User: The target is the putative HNH nuclease YajD: MGFDYTSKRWERKRAAILRRDDYRCVWCRRYGRNRPAVVVHHIKHVDEYPELAYEDSNLVSLCQGCHNKAHPEKARAATYGRRY

The starting antibody Fv, numbered sequentially along each chain: VH: QVQLVESGGGVVRPGRSLRLSCAASGFTFSDYDMNWVRQAPGKGLEWVAYINYDDDFTYYRDSVKGRFTISRDDSKNTLYLQMNSLRTEDTAVYYCARGGNYEDFGGIFTFALDVWGLGTTVTVSS VL: DIVMTQSPLSLSVTPGEPASISCRSSQSLLLYGGENYLDWYLQKPGHSPQLLIYLASNRASGVPDRFSGSGSGTEYTLKISRVEAEDVGVYYCMQDLQLPLTFGQGTKLEIK

Folding the sequences together gives this model.
């Protein structure tokens, strides 16, 4: 059973992290860019570290592009799935 | 065998141009962010430019903005640095360096430079 | 730009003895998730640099376990538990937090 991204607890945590991050992609600031966040990402993957699922230090607001970099196999599958 | 090999260095007068190439082999070039780093004679390392693997984002140190252009051709597994309006302070060995693939670093985004080329020497003198 | 300051800039070590190199950043390199975005490189004489340590404390592939990194925030240390002749070269720290990437000045390690 995977992590429940639809739970009320998650929705509240996601909202809090977005507010913490000023609704901007945290990793884009490392590039010197300013892009809106669209996802709250688990830095250590929740499948391997379920105990960190709600830890603020394990959560970061990202744009879609940076989220794709954090999940390259998902990004590659989306890119190549139409080219197979 | 992961390898990066630079070429295109030489001796030129100030104001001239050079184009450096970096040939990649032994890995999927299109999956990696790439960088140029230089080292002036007897000096330390100085990062120059960055290009990501998945879009058109580039970034330059201030002293080369507007003069240098980093680019890549994934079909040829080659990274480029076009250097225009060269100055004597651009004299250095230029390295290409691989970085920025999340799978190699446990899913954590880093700019760490895990593979370096052999370097190519650029000398700008009057 | 984040300024990286290494000390010492040069050290001479008897083979088999430990060595320690410090790196200080002008701002914290600690980001959300507890990672410290500081990397270490070695440039052996006549060679290209090579990655030794990434994210403050992780050894790169093939790097001997006598190399270790530690630190957090603005202060970082590279330690070599027993220096060998092959460890001669210039050691650089690099902040990995944000562009532009910036290196320390380098620490030249020599054998006594």
């Amino acid at each position: 059973m995977g992590f429940d991204y639809t739970s009320k607890r998650w929705e509240r945590k996601r909202a809090a992290i977005l507010r913490r991050d000023d609704y901007r992609c945290v990793w884009c600031r490392r590039y010197g860019r300013n892009r809106p966040a669209v996802v709250v990402h688990h830095i250590k993957h929740v499948d391997e570290y379920p105990e960190l699922a709600y830890e603020d230090s394990n959560l970061v607001s990202l744009c879609q592009g940076c989220h794709n970099k954090a999940h390259p196999e998902k990004a590659r599958a989306a890119t190549y799935g139409r080219r197979y | 065998q992961v390898q990066l090999v630079e070429s295109g260095g030489g001796v030129v007068r100030p104001g001239r141009s050079l184009r450096l190439s970096c040939a990649a082999s032994g890995f999927t070039f299109s999956d990696y962010d790439m960088n140029w780093v230089r080292q002036a004679p007897g000096k330390g390392l100085e990062w120059v430019a960055y290009i990501n693997y998945d879009d058109d984002f580039t970034y330059y140190r201030d002293s080369v903005k507007g003069r240098f252009t980093i680019s890549r051709d994934d079909s040829k597994n080659t990274l480029y640095l076009q250097m225009n309006s060269l100055r004597t302070e651009d004299t250095a060995v230029y390295y290409c360096a691989r970085g920025g693939n999340y799978e190699d670093f446990g899913g954590i985004f880093t700019f760490a430079l895990d593979v370096w080329g052999l370097g190519t020497t650029v000398t700008v003198s009057s | 730009d984040i300024v990286m300051t290494q000390s010492p800039l040069s050290l001479s070590v008897t083979p088999g003895e430990p060595a320690s190199i410090s790196c200080r950043s002008s701002q914290s390199l600690l980001l959300y998730g507890g990672e410290n975005y500081l990397d270490w490189y070695l440039q052996k004489p006549g060679h290209s640099p090579q990655l030794l340590i990434y994210l403050a404390s992780n050894r790169a592939s093939g790097v001997p376990d006598r190399f270790s990194g530690s630190g957090s925030g603005t202060e970082y240390t590279l330690k070599i538990s027993r220096v060998e002749a092959e460890d001669v070269g210039v050691y650089y720290c690099m902040q990995d937090l944000q562009l532009p990437l910036t290196f320390g000045q380098g620490t030249k390690l020599e054998i006594k």

Advisor: All structures and outcomes here are computed predictions, untested by experiment.

User: I need a binder at least as good as the starting baseline. Does light-chain Gln98Phe clear that bar?

Advisor: Yes, it is predicted to surpass it. Gln98 in CDR-L3 rests against target Arg30, while phenylalanine also reaches Arg29. The ring probably suits the flat faces and hydrocarbon stems of these arginines. The edit joins the baseline.

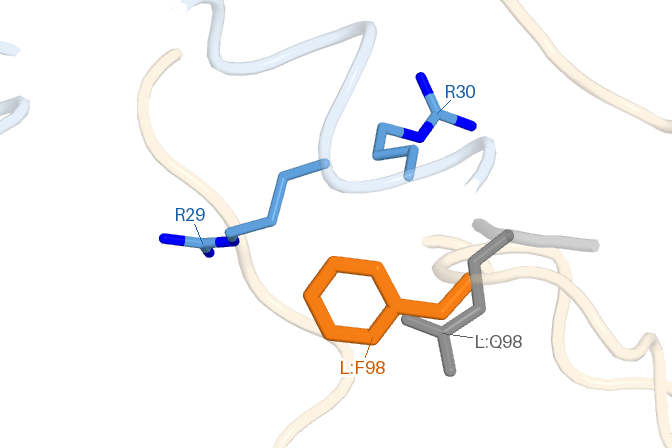
Light-chain Gln98Phe, old side chain gray and new orange, with target Arg29 and Arg30 in blue. Each close-up shows one of several predicted models, with close polar atoms joined by dashes; the description keeps to bonds found in a majority of the models.

User: Is light-chain Gly33Leu/Leu97Thr harmful or helpful to the complex?

Advisor: Harmful, as modelled, so the baseline stays. Leu33 meets target Ile43 and Val60 but loses glycine's backbone hydrogen bond to Ser57, and light-chain Leu31 leaves target Val26. Thr97 keeps the backbone bond to target Arg30. Bulk may unsettle CDR-L1, though neither edit is isolated.

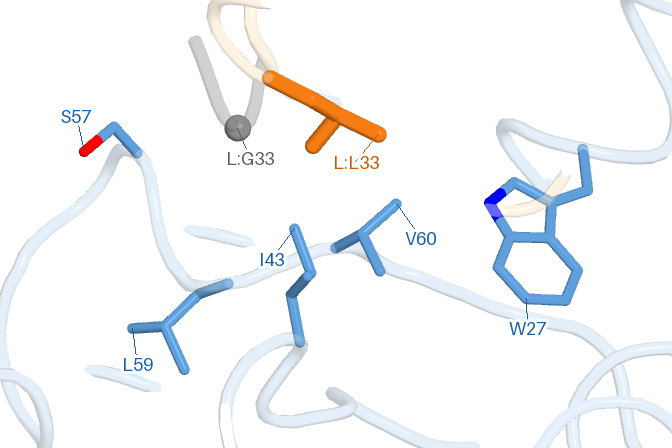
Light-chain Gly33Leu with target Ile43, Ser57 and Val60.

User: How does heavy-chain Tyr102Ile alter the interaction?

Advisor: The predicted interaction is enhanced. This CDR-H3 residue keeps target Trp27 and Lys69 but gives up Ala70. Light-chain Tyr32 gains contact with target Val26 and a hydrogen bond to Arg29, while light-chain Leu31 and Gly33 release target Arg30 and Ser57. The smaller side chain may let the antibody settle differently. The edit is carried forward.

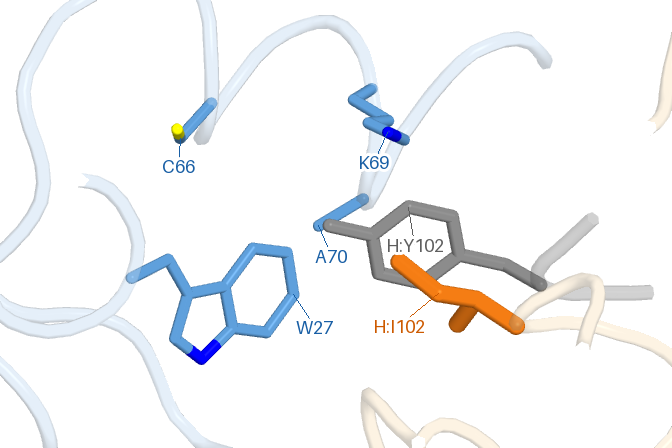
Heavy-chain Tyr102Ile with target Trp27, Lys69 and Ala70.

User: Any binding penalty from heavy-chain Tyr59Phe?

Advisor: None predicted, and no bonus either. Both rings only graze target Tyr31, so the hydroxyl seems to matter little at this step. The baseline keeps tyrosine.

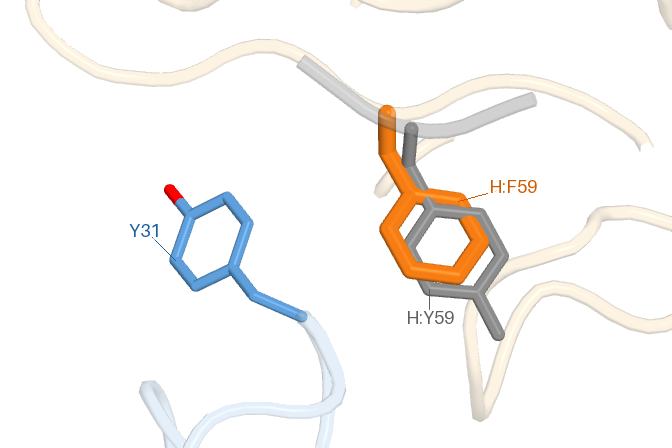
Heavy-chain Tyr59Phe with target Tyr31.

User: Does light-chain Tyr32Arg at least match the baseline?

Advisor: No, it is predicted to fall short. Tyrosine lies against target Arg20, Asp21 and Val26 and hydrogen-bonds to Arg29. Arginine holds on to target Arg20, bonding to its backbone, and forms a salt bridge with Asp22, but brings positive charge near Arg29. Repulsion and lost packing probably outweigh the gains.

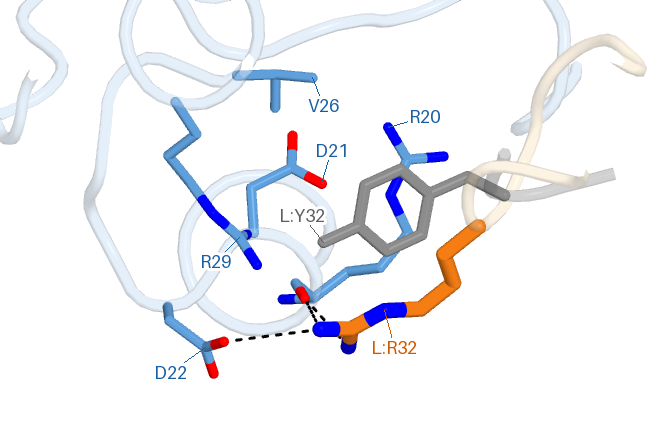
Light-chain Tyr32Arg with target Arg20, Asp22, Val26 and Arg29.

User: Does light-chain Leu99Gly help or harm?

Advisor: It harms the modelled complex. The backbone hydrogen bond to target Arg30 survives, but leucine's contact with Tyr31 disappears, and light-chain Phe98 slips off target Arg29. Leucine likely both covers the target and steadies CDR-L3.

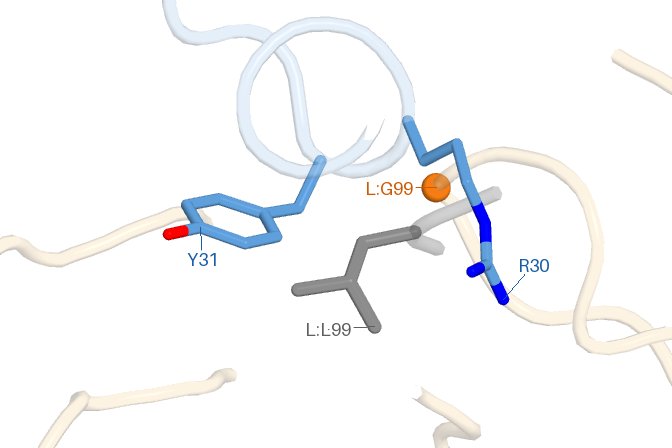
Light-chain Leu99Gly with target Arg30 and Tyr31.

User: State how heavy-chain Gly107Val alters the interaction.

Advisor: The predicted interaction is greatly diminished. Valine sits against target Ile43, which glycine only brushes, and light-chain Leu31 regains target Arg30, but light-chain Tyr32 loses its hydrogen bond to target Arg29. These contacts hardly explain so large a drop; CDR-H3 may need glycine's backbone freedom.

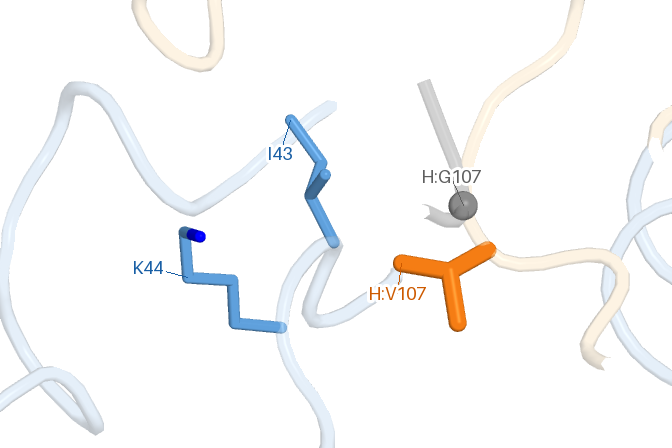
Heavy-chain Gly107Val with target Ile43 and Lys44.

User: Any binding penalty from heavy-chain Asn52Thr/Phe57Thr?

Advisor: None; the prediction is a bonus. In CDR-H2, Thr52 settles against target Tyr31, which asparagine scarcely reaches. Thr57 trades phenylalanine's packing against target Tyr31 and Arg33 for a hydrogen bond to Arg33. Target Tyr31 also gains a hydrogen bond from heavy-chain Asp33 and contact with heavy-chain Tyr59, suggesting a snugger fit around its ring. Both edits enter the baseline, and the credit cannot be divided.

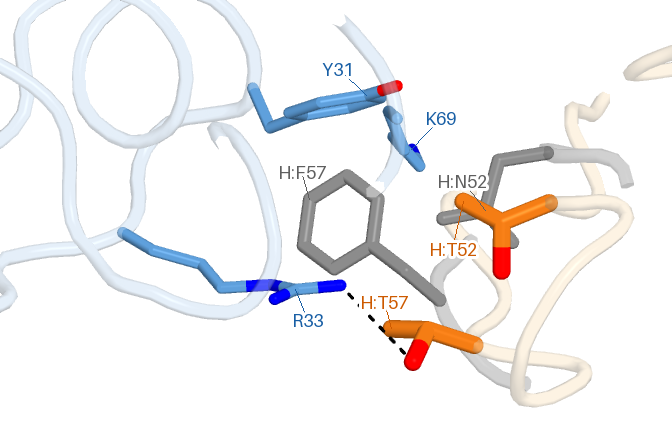
Heavy-chain Asn52Thr/Phe57Thr with target Tyr31, Arg33 and Lys69.

User: Is heavy-chain Tyr53Arg/light-chain Tyr37Val at least as good as this baseline?

Advisor: No, it is predicted to fall far short. Arg53 loses tyrosine's contact with target Lys69, perhaps through charge repulsion, and heavy-chain Asp54 loses its salt bridge to that lysine. Val37 gives up tyrosine's hydrogen bond and packing with target Arg30, and light-chain Tyr32 leaves target Val26. Either edit could be responsible.

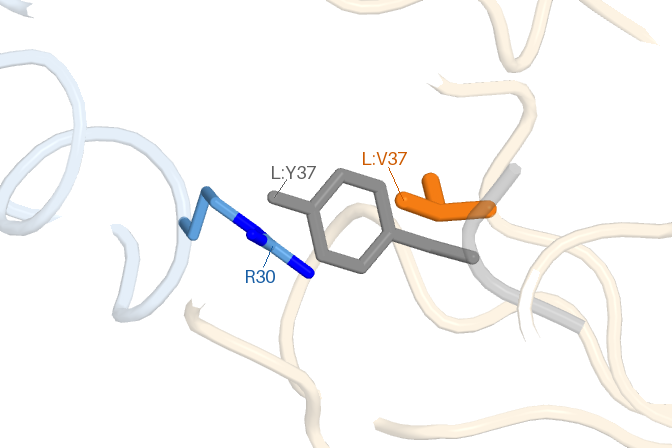
Light-chain Tyr37Val with target Arg30.

User: Is heavy-chain Phe109Trp harmful or helpful?

Advisor: Very harmful, by prediction. Phe109 in CDR-H3 nestles among target Trp27, Arg30 and Tyr31. Tryptophan reaches target Lys69 and hydrogen-bonds to Tyr31, but retains only the backbone bond at Arg30. Heavy-chain Thr52 leaves target Tyr31, and heavy-chain Glu103 nears the like-charged target Glu73. The larger ring probably fits this site poorly.

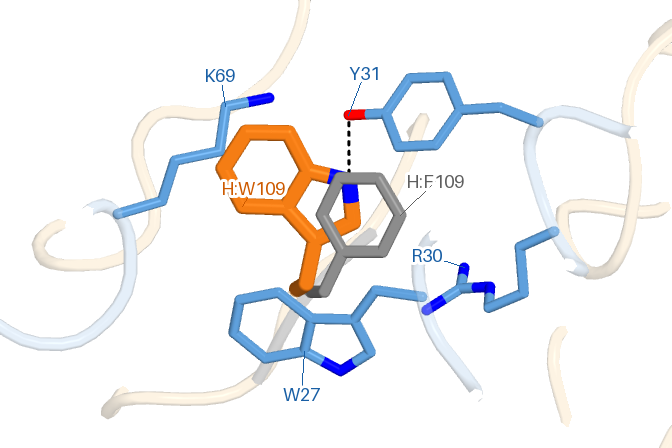
Heavy-chain Phe109Trp with target Trp27, Arg30, Tyr31 and Lys69.

User: What does light-chain Tyr32Gly do to the interaction?

Advisor: It diminishes the predicted interaction. Glycine forfeits the ring's packing against target Arg20 and Val26 and its hydrogen bond to Arg29. Light-chain Leu31 picks up target Val26 and Arg30, apparently without compensating. As with arginine here, losing tyrosine's contacts seems costly.

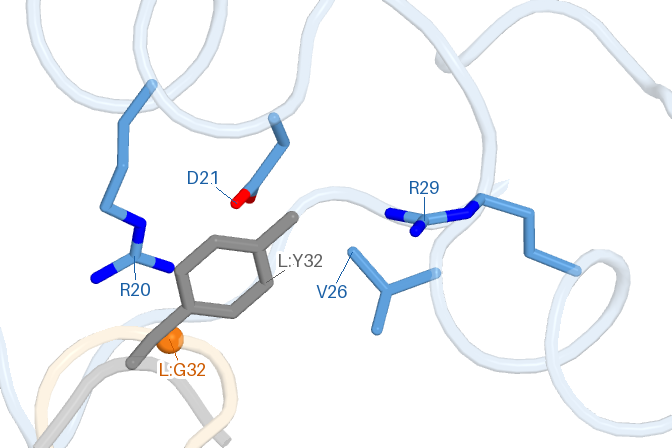
Light-chain Tyr32Gly with target Arg20, Val26 and Arg29.

User: Any binding penalty from light-chain Leu97Phe/Leu99Arg?

Advisor: Yes, a large predicted penalty. Both leucines bond to target Arg30 through their backbones, and Leu99 covers target Tyr31. The variant cannot be placed reliably, so its contacts offer no explanation. An added arginine near target Arg30 might be repelled, but this step does not separate the edits.

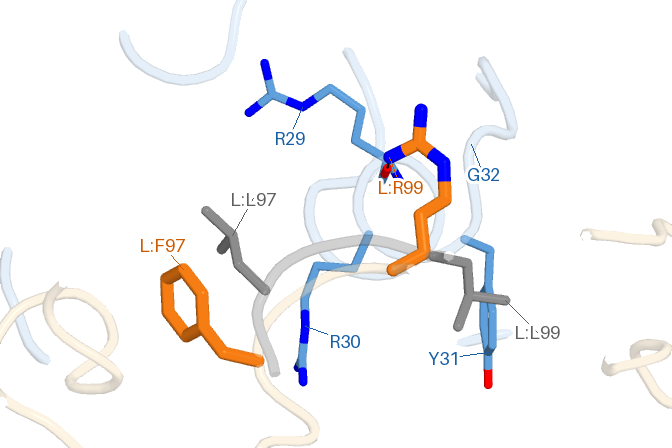
Light-chain Leu97Phe/Leu99Arg with target Arg29, Arg30 and Tyr31.

User: Does heavy-chain Phe109Tyr/light-chain Phe98Gln clear the bar set by the baseline?

Advisor: No, its prediction falls far below it. Like tryptophan, Tyr109 gains a hydrogen bond to target Tyr31 and stops packing against Arg30. Heavy-chain Asp33 loses its own bond to target Tyr31. Gln98 undoes the earlier gain, dropping target Arg29 while keeping Arg30. Both edits plausibly contribute.

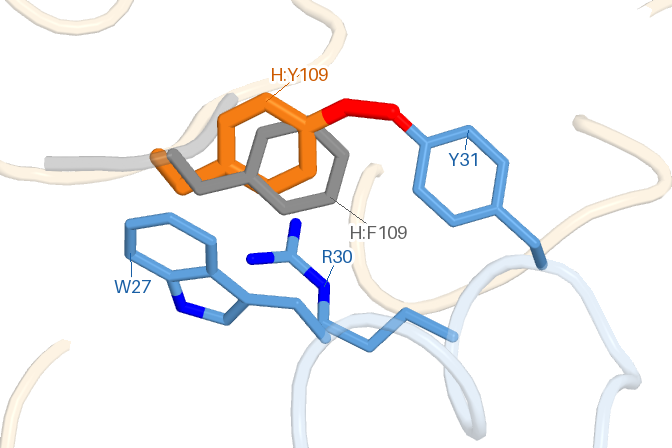
Heavy-chain Phe109Tyr with target Trp27, Arg30 and Tyr31.

User: Is light-chain Leu31Gln helpful or harmful?

Advisor: Harmful, as computed. Leucine only skims target Val26 and Arg30, and glutamine finds no lasting contact. Heavy-chain Gly106 loses a backbone hydrogen bond to target Lys44, while heavy-chain Asp33 gains a salt bridge to target Lys69. The contacts leave the cause unclear.

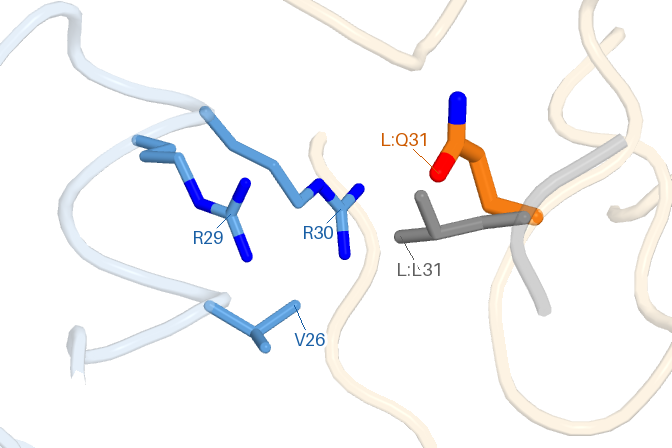
Light-chain Leu31Gln with target Val26, Arg29 and Arg30.

User: How does heavy-chain Asp33Leu alter the interaction?

Advisor: The predicted interaction is sharply diminished. Asp33 in CDR-H1 hydrogen-bonds to target Tyr31, which leucine's side chain cannot do. No trustworthy arrangement emerges for the variant, so the need for a polar partner here is an inference.

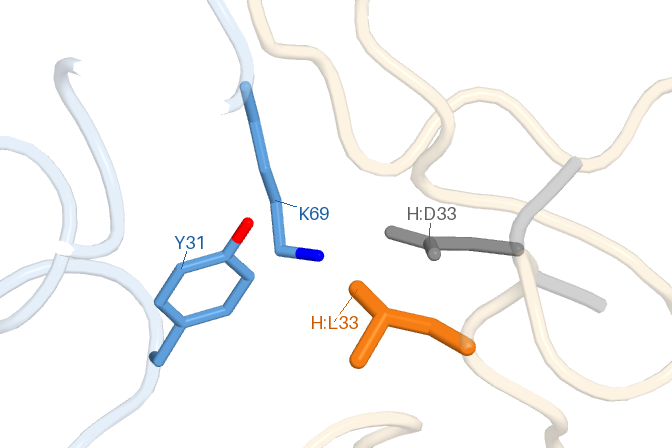
Heavy-chain Asp33Leu with target Tyr31 and Lys69.

User: Which design is best overall?

Advisor: The one carrying heavy-chain Asn52Thr/Phe57Thr/Tyr102Ile and light-chain Gln98Phe. It is predicted to be far better than the start, with moderate confidence in its interface.

Its sequence: VH: QVQLVESGGGVVRPGRSLRLSCAASGFTFSDYDMNWVRQAPGKGLEWVAYITYDDDTTYYRDSVKGRFTISRDDSKNTLYLQMNSLRTEDTAVYYCARGGNIEDFGGIFTFALDVWGLGTTVTVSS VL: DIVMTQSPLSLSVTPGEPASISCRSSQSLLLYGGENYLDWYLQKPGHSPQLLIYLASNRASGVPDRFSGSGSGTEYTLKISRVEAEDVGVYYCMQDLFLPLTFGQGTKLEIK

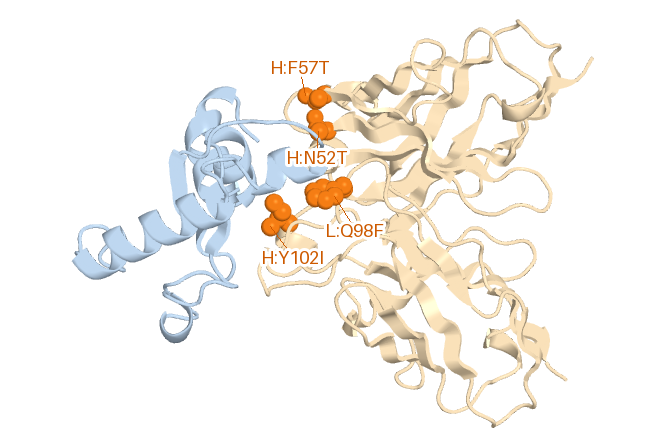
The final complex, target pale blue and binder pale orange, with side chains that differ from the start as orange spheres.

User: What does this target want from a binder?

Advisor: The predictions favor a close fit around target Arg30 and Tyr31. Arg30 takes a salt bridge from light-chain Asp96, hydrogen bonds from the CDR-L3 backbone, and aromatic cover from light-chain Tyr37 and Phe98 and heavy-chain Phe109 and Phe111. Target Tyr31 is best served by a hydrogen-bond acceptor at heavy-chain 33 and a nonpolar side chain at light-chain 99.

Around that core, they favor compact threonines together at heavy-chain 52 and 57, isoleucine at heavy-chain 102, and leucine and tyrosine at light-chain 31 and 32. Acidic heavy-chain Asp54 and Asp55 complement target Lys69 and Arg33.

They disfavor enlarging heavy-chain Phe109 or Gly107, making heavy-chain Asp33 hydrophobic, stripping the side chain from light-chain Tyr32 or Leu99, and placing positive charge beside target Arg29. An added hydrogen bond or salt bridge may not repay the packing it displaces.